# Designing a minibinder for tryptophanyl-tRNA synthetase

Our target is tryptophanyl-tRNA synthetase from Ignavibacteriota.

Here is its sequence: MPYPKYEIFKDKSGKFRFRLFAGNAQIILQSQGYNSKEACMKGIQSVKKNAGNKERFVVEQAKNKKYYFNLVAGNKEVVGTSQMYASRDTLRKGVASVMRNAKSQVE

And here is our starting minibinder: MTRAEAIRRLYYDFRYTYTELEREFGLDDPAIEDFYEIMADGDYSRAALRRAARILRRIARRALSSGMSRSERLYAYREILDFARRFRRLAR

Backbone model:
């Protein structure tokens, strides 16, 4: 399946996670671990539901001064976490990329 | 998948894994910036990828003597070393 897309994979602890890929194969959002594939699919649907609202993108600054964001649901649970960005400007482009690509198909 | 696409996919997968190690375990090694510079240059030559893999092996070894917990140190070591081997394989 071509990019952009979601992929579900098992992490090393055996939990299910999804990744959202942009058109250039960059991973722009990754989920927390889920105990089942069904729950992971519901997580993807939550991204699709929430990514249209910029207020659901919560910006964080890591100890190393880089930035990342979390996409949260209405109950404040984190649905996905971004890569690190060197600046707020590049982070804002990352937010736009998730908003643009959230409706991608699952492989 | 082309060689360049495989390298880009591996790089983004590594970058995401490494940032999780930074965020969750507190891994902090300045040599990672040298690795990012190699990948940002887009030079996918055999020599560039071999150098990138050596940087990752060095970071992996230093993770074993870091201030992380023992289980975190071993996990970071194994993860980073696996990526180093995968970059080395693509350098052929």
């Amino acid at each position: 399946m071509p990019y952009p897309k979601y992929e579900i994979f098992k992490d090393k602890s055996g939990k299910f996670r999804f990744r959202l890929f942009a058109g250039n194969a960059q991973i722009i959002l990754q989920s927390q671990g889920y105990n089942s594939k069904e729950a992971c699919m519901k997580g993807i649907q939550s991204v699709k539901k929430n990514a249209g609202n910029k207020e659901r993108f919560v910006v964080e600054q890591a100890k190393n001064k880089k930035y990342y964001f979390n996409l949260v649901a209405g109950n404040k649970e984190v649905v996905g976490t971004s890569q690190m960005y060197a600046s707020r400007d590049t982070l804002r482009k990352g937010v736009a990329s998730v908003m643009r690509n959230a409706k991608s198909q699952v492989e | 998948m082309t060689r360049a696409e495989a390298i880009r996919r591996l790089y983004y997968d590594f970058r995401y894994t490494y940032t999780e190690l930074e965020r969750e375990f507190g891994l902090d090694d300045p040599a990672i910036e040298d690795f990012y510079e190699i990948m940002a240059d887009g030079d996918y030559s055999r020599a560039a990828l071999r150098r990138a893999a050596r940087i990752l092996r060095r970071i992996a070894r230093r993770a074993l003597s870091s201030g992380m917990s023992r289980s975190e140190r071993l996990y970071a070591y194994r993860e980073i070393l696996d990526f180093a081997r995968r970059f080395r394989r693509l350098a052929r």

Every structure and binding outcome we discuss is a computer prediction, not a measurement.

## 1. Glu33 to Val

We begin in the binder's second helix, where Glu33, salt-bridged to target Lys66, becomes Val. The mutant underperforms in silico, so the starting design remains the parent, our best so far. The mutant cannot be placed reliably on the target, perhaps because valine has no charge to offer the lysine.

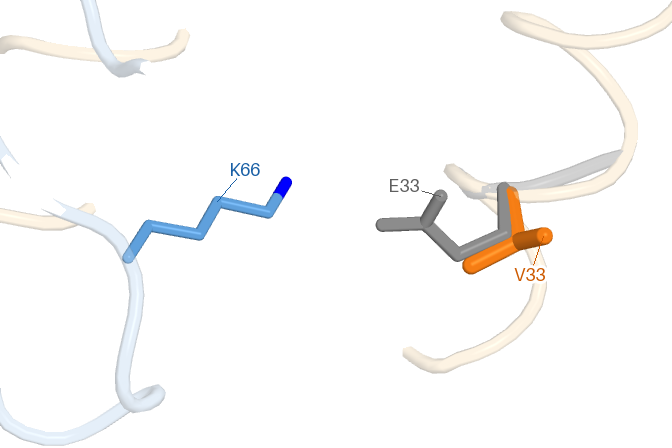
Glu33 to Val is overlaid on the parent's pose near target Lys66, with the old side chain gray, the new orange and the target blue. Dashes in these pictures mark polar contacts in a single prediction; the text follows the consensus of the predictions, so the two can differ.

## 2. Asp13 to Gly, Arg23 to Val

In the first helix, Asp13 pairs with target Arg19, and Arg23 rests against target Tyr68. Changing them to Gly and Val is predicted to be damaging. No convincing binding arrangement emerges, and either loss could be responsible.

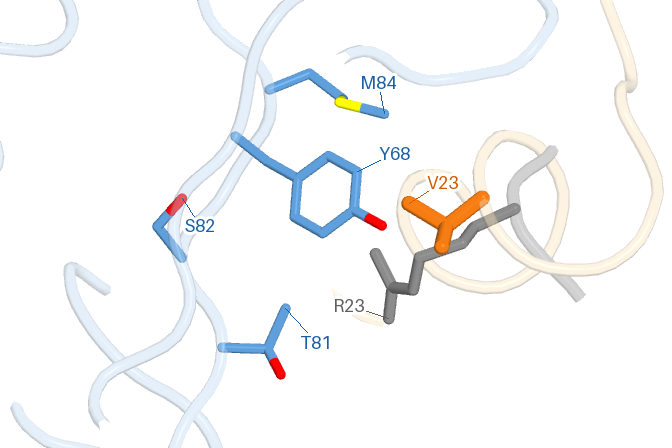
Arg23 to Val is shown with target Tyr68, Thr81, Ser82 and Met84.

## 3. Tyr12 to Leu, Thr17 to Ser, Glu20 to Lys

Tyr12 lies against target Ala25 and Gln26, Thr17 has no lasting contact, and Glu20 grazes target Arg17 and Gln30. Together, these mutations are predicted to be tolerated, and we keep the parent.

Leu12 meets target Arg19, Phe21 and Ile27, its backbone hydrogen-bonding to that arginine, while Ser17 and Lys20 find no partner. Target Glu7 switches its salt bridge from binder Arg9 to Arg8, so gains and losses may balance.

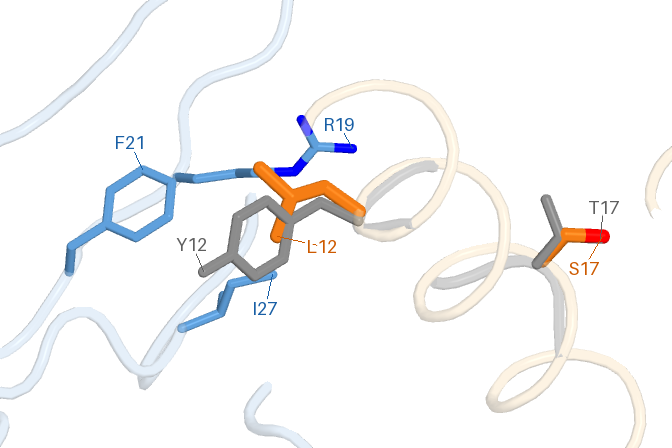
Tyr12 to Leu and Thr17 to Ser appear with target Arg19, Phe21 and Ile27, the parent overlaid on the new pose.

## 4. Glu22 to Trp, Arg23 to Tyr

Now we try neighboring aromatics. Glu22 brushes target Asn64, Lys66 and Met84, and Arg23 leans on target Tyr68. The modelled interaction gets weaker. No dependable pose remains; the rings may fit poorly here, though we cannot separate their effects.

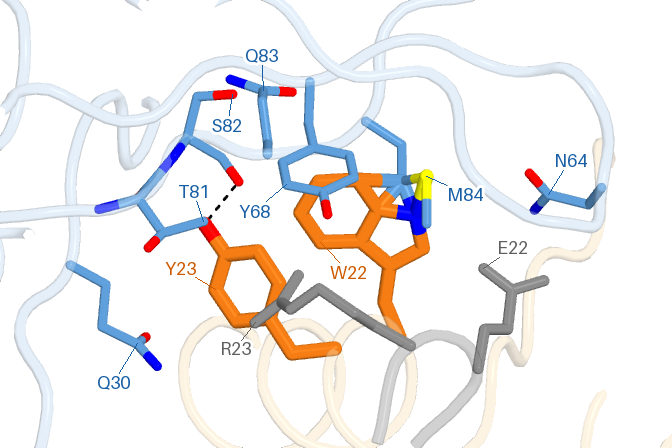
Glu22 to Trp and Arg23 to Tyr appear among target Gln30, Asn64, Tyr68, Thr81, Ser82, Gln83 and Met84.

## 5. Arg9 to Tyr, Glu20 to Gln

Arg9 bridges to target Glu7 but also sits near the like-charged target Lys5, while Glu20 only skims the surface. This pair of mutations is expected to reduce affinity. The binder's placement becomes uncertain, and we cannot say whether either lost charge is to blame.

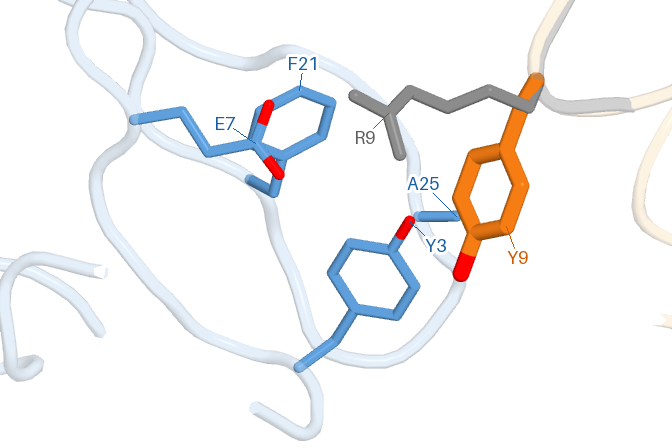
Arg9 to Tyr is overlaid on the parent's pose with target Tyr3, Glu7, Phe21 and Ala25.

## 6. Tyr16 to Ser

Tyr16 contacts target Ile27, Leu29, Gln30, Ser82 and Gln83, and hydrogen-bonds to the target backbone at Gln30 and Thr81. What happens with serine? The mutant outperforms in silico and becomes the parent.

Ser16 hydrogen-bonds to target Arg19 and Gln30, and binder Tyr12 now reaches that arginine too. A small polar side chain may let the helix settle more comfortably. Notice that a residue with many contacts can still be worth replacing.

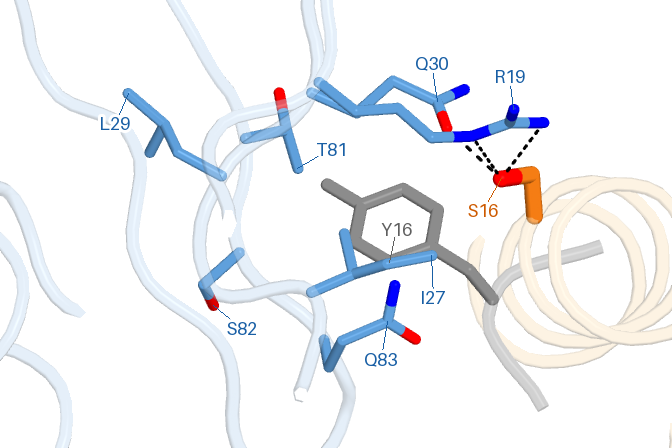
Tyr16 to Ser is shown among target Arg19, Ile27, Leu29, Gln30, Thr81, Ser82 and Gln83.

## 7. Glu22 to Ala

In this parent, Glu22 hydrogen-bonds to target Asn64, forms a salt bridge with target Lys66 and touches target Met84. With alanine, the modelled interaction gets much weaker. We lose any reliable pose, plausibly because a methyl group offers neither reach nor polarity.

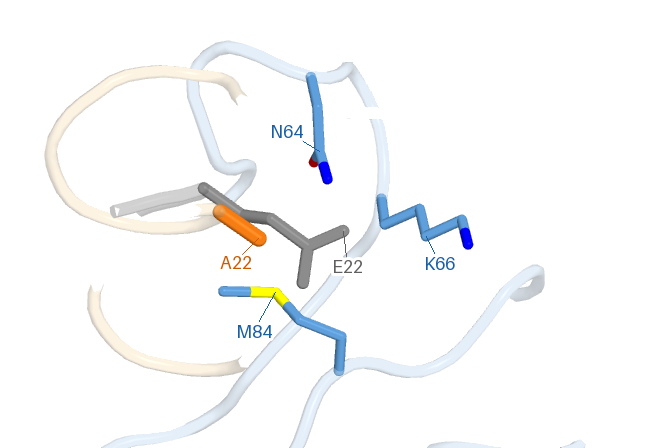
Glu22 to Ala appears beside target Asn64, Lys66 and Met84.

## 8. Tyr12 to Ala, Glu22 to Gln, Ser66 to Gly

Tyr12 now hydrogen-bonds to target Tyr3 and lies against target Arg19, Phe21 and Ile27. Glu22 has the partners we just met, and Ser66, in a loop, has none. The combination is predicted to be harmful.

Ala12 holds only target Arg19, Gln22 keeps only target Met84, and binder Thr19 loses that methionine. A new salt bridge from binder Asp28 to target Lys66 apparently cannot compensate, but no single mutation can be blamed.

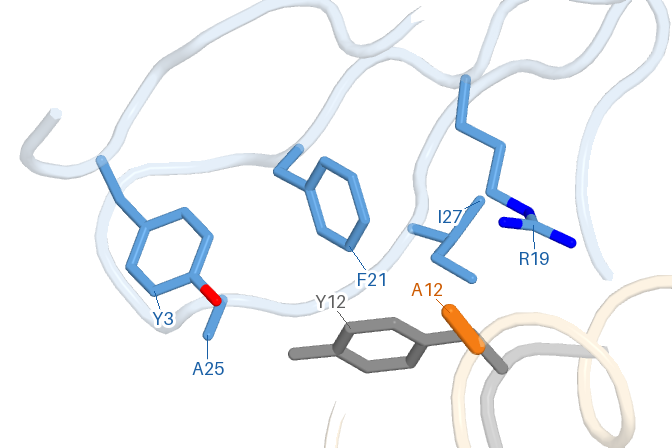
Tyr12 to Ala is shown with target Tyr3, Arg19, Phe21, Ala25 and Ile27.

## 9. Phe83 to Tyr

Over in the fourth helix, Phe83 makes no persistent target contact. Tyrosine is predicted to be harmless, and the parent stays. The new ring finds no target partner either, which probably explains the indifference.

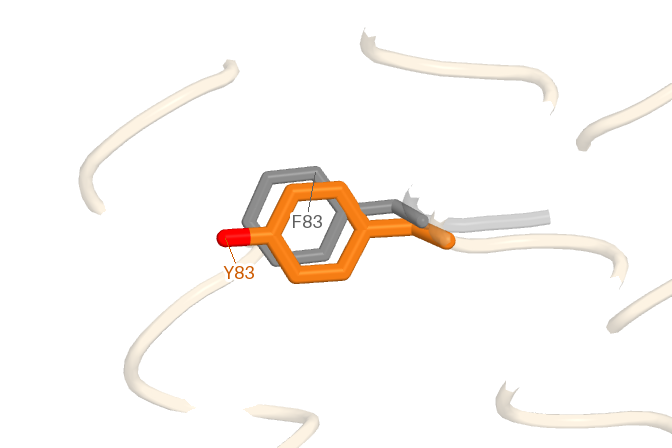
Phe83 to Tyr has no target residue near enough to draw.

## 10. Glu22 to Leu

We return to Glu22, partner of target Asn64, Lys66 and Met84. Leucine is expected to reduce affinity sharply. As with alanine, no credible pose emerges, suggesting that hydrophobic bulk cannot stand in for a polar tip.

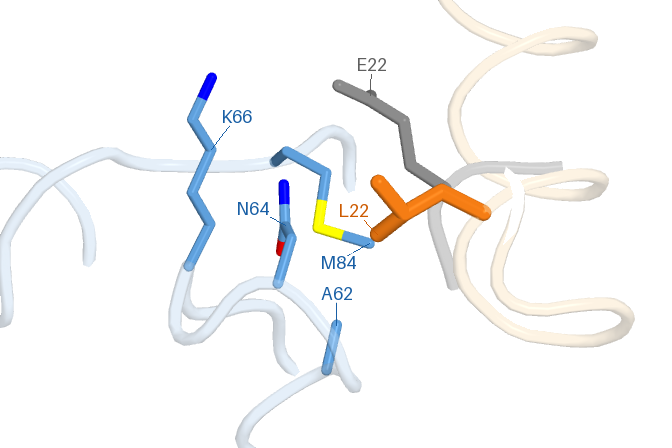
Glu22 to Leu appears with target Ala62, Asn64, Lys66 and Met84.

## 11. Arg9 to Tyr

Here Arg9, salt-bridged to target Glu7, changes alone. The modelled interaction is about as strong as before, and we retain the parent. Tyr9 merely grazes that glutamate, and binder Tyr12 slips off target Arg19. The bridge therefore seems dispensable, at least in this parent.

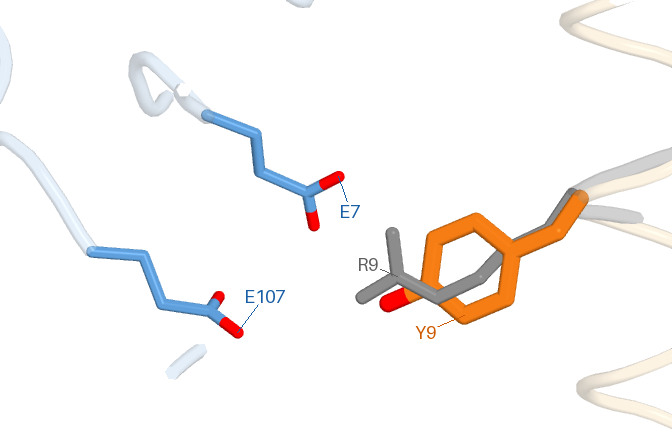
Arg9 to Tyr is shown with target Glu7 and Glu107.

## 12. Asp13 to Arg

Next we reverse the charge of Asp13, which pairs with target Arg19. This is predicted to be severely damaging. The binder has no trustworthy placement, probably because attraction gives way to repulsion between two bulky arginines. Mutant 2 also lacks this aspartate, consistent with a need for it.

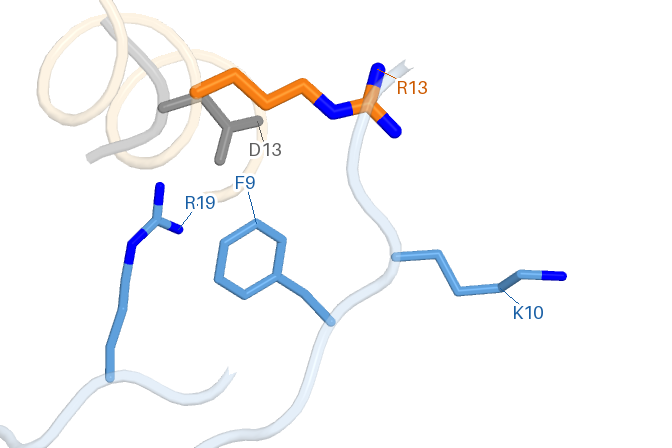
Asp13 to Arg appears near target Phe9, Lys10 and Arg19.

## 13. Tyr12 to Ala, Arg15 to Met, Thr17 to Glu

Tyr12 touches target Tyr3, Arg19, Phe21 and Ile27; Arg15 just reaches target Gln83; Thr17 has no regular partner. These mutations are predicted to be advantageous together, and we carry all three forward.

Ala12 sits against target Arg19 and Phe21, with a backbone hydrogen bond to the arginine. Met15 brushes target Ile27, and Glu17 stays unengaged. Alanine may allow a closer approach, but it also appears in mutant 8, so we can credit only the set.

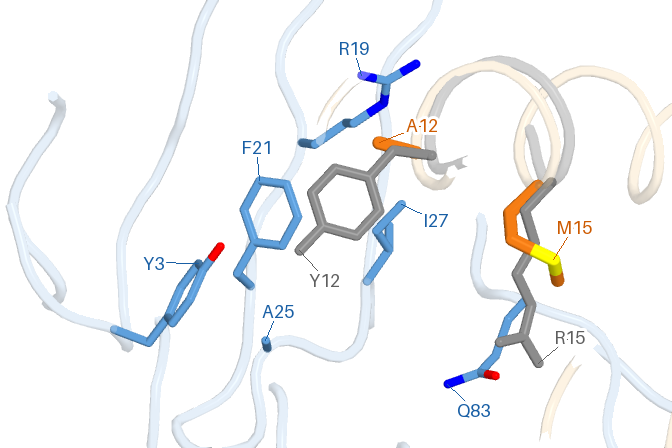
Tyr12 to Ala and Arg15 to Met appear with target Tyr3, Arg19, Phe21, Ala25, Ile27 and Gln83.

## 14. Thr19 to Ile

Thr19 rests on target Met84. Isoleucine is expected to enhance affinity, giving us a new parent. Ile19 nestles against target Ile27 and Gln83, and binder Ser16 gains a backbone hydrogen bond with target Gln30. Both old and new side chains are branched, but the larger, nonpolar one probably fills this patch better.

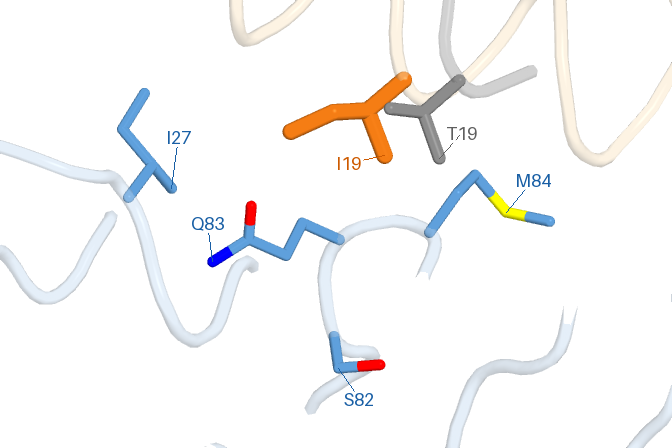
Thr19 to Ile is shown with target Ile27, Ser82, Gln83 and Met84.

## 15. Glu22 to Gln

Glu22 currently bridges to target Lys66 and touches target Met84. Glutamine alone is predicted to be tolerated, though the parent stands. Gln22 keeps the methionine contact without the bridge, and binder Arg23 loses target Thr81. Thinking back to alanine and leucine, we can infer that length and polarity matter more here than charge.

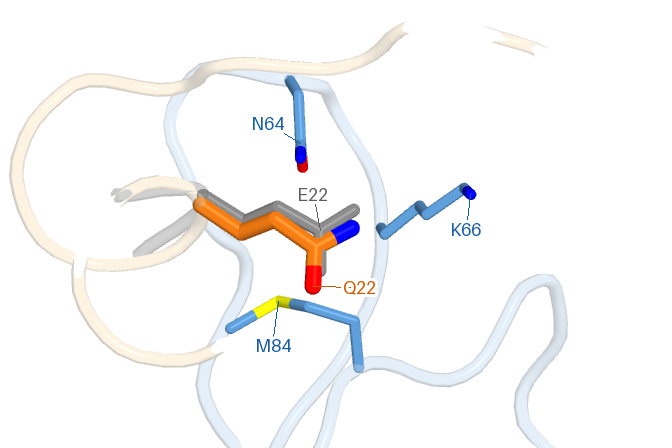
Glu22 to Gln appears beside target Asn64, Lys66 and Met84.

## 16. Leu27 to Asn, Glu79 to Tyr

Leu27, in a loop, hydrogen-bonds through its backbone to target Asn64, while Glu79, in the fourth helix, pairs with target Lys12. In silico, this mutant underperforms.

Asn27 preserves the backbone bond, but Tyr79 has no stable contact, and binder Glu20 loses its hydrogen bond to target Gln30. The missing salt bridge is a reasonable suspect, although it is not tested alone.

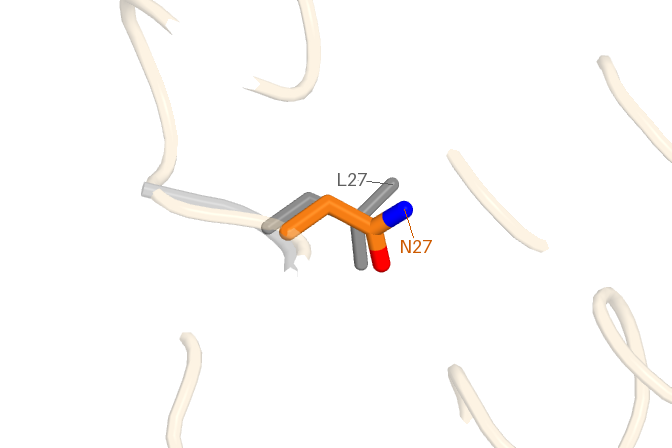
Leu27 to Asn is shown with no target residue close enough to include.

## 17. Leu21 to Met

Leu21 belongs to the first helix but does not consistently touch the target. Methionine leaves predicted binding essentially unchanged, so we keep leucine. Met21 is equally uninvolved, and exchanging similar hydrophobic residues probably disturbs little.

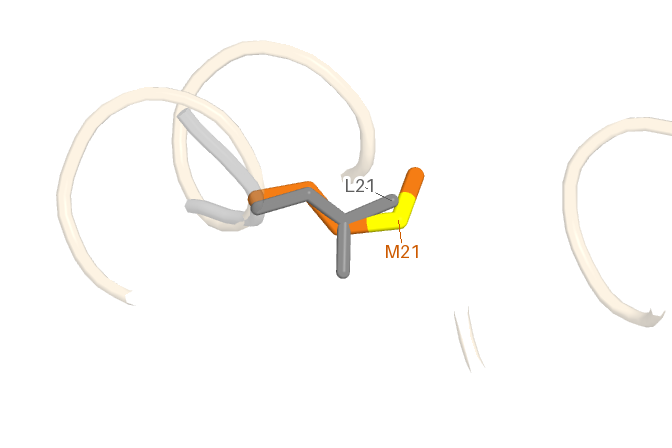
Leu21 to Met appears with no target residue in drawing range.

## 18. Glu22 to Gln, Tyr36 to Glu

Glu22 still contacts target Lys66 and Met84, while Tyr36, in the second helix, has no firm target contact. The pair of mutations is predicted to be helpful, and both enter the parent.

Gln22 retains target Met84, and binder Asp28 now presses against target Lys66. Binder Met15 and Glu20 lose target Ile27 and Arg17, respectively. Since glutamine alone is neutral, the gain presumably involves Glu36, by itself or in combination. Yet Glu36 has no target partner, so the contacts leave this unexplained.

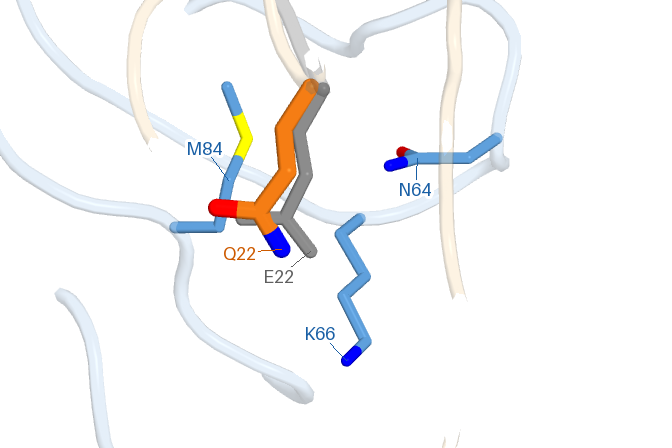
Glu22 to Gln is shown with target Asn64, Lys66 and Met84.

## 19. Glu24 to Asp

Glu24 makes glancing contact with target Lys63. Shortening it to aspartate is predicted to be harmless, and the parent stays. Asp24 remains peripheral, while binder Glu20 trades its hydrogen bond with target Gln30 for a salt bridge with target Arg17, perhaps an even exchange.

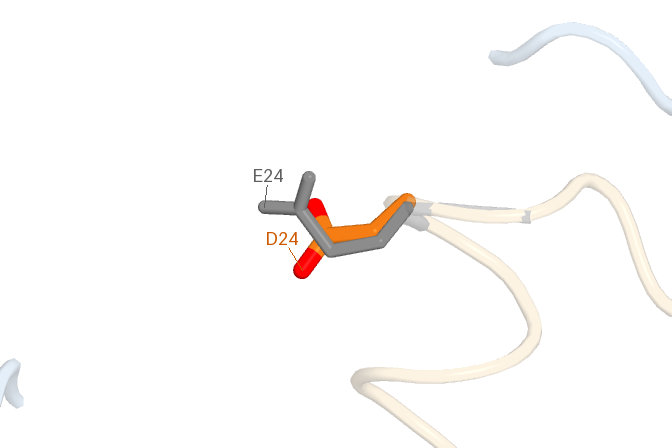
Glu24 to Asp has no target residue near enough to show.

## What the predictions favor

Our best design is mutant 18, which far outperforms the start in silico and has a confidently predicted interface. It carries Ala12, Met15, Ser16, Glu17, Ile19, Gln22 and Glu36.

Here is its sequence: MTRAEAIRRLYADFMSEYIELQREFGLDDPAIEDFEEIMADGDYSRAALRRAARILRRIARRALSSGMSRSERLYAYREILDFARRFRRLAR

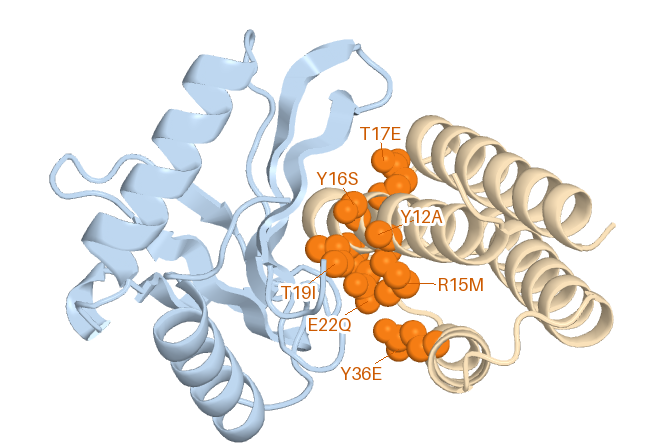
The final complex shows the target in pale blue and the binder in pale orange, with mutated side chains as orange spheres.

So what does this target want? Along the binder's first helix, the predictions favor an acidic Asp13 facing target Arg19, a small polar Ser16 bonding to target Arg19 and Gln30, and a hydrophobic Ile19 against target Ile27 and Gln83. Position 22 suits a long polar residue, Glu or Gln, beside target Met84. Position 12 can be small, since its backbone supplies the hydrogen bond. Glu20 bonds to target Gln30, and the long Arg23 lies across target Tyr68, Thr81 and Met84.

Around that helix, binder Leu27 and Asp28 engage target Asn64 and Lys66, binder Glu72 pairs with target Lys63, and binder Tyr75 and Glu79 meet target Lys12. Acidic residues seem to suit this lysine-rich rim, although none of these positions is tested alone.

The predictions discourage arginine at binder position 13, bulky tyrosine at 16, nonpolar residues at 22 and valine in place of Glu33. More tentatively, because those mutations come in pairs, they also favor leaving Arg23 and Glu79 in place.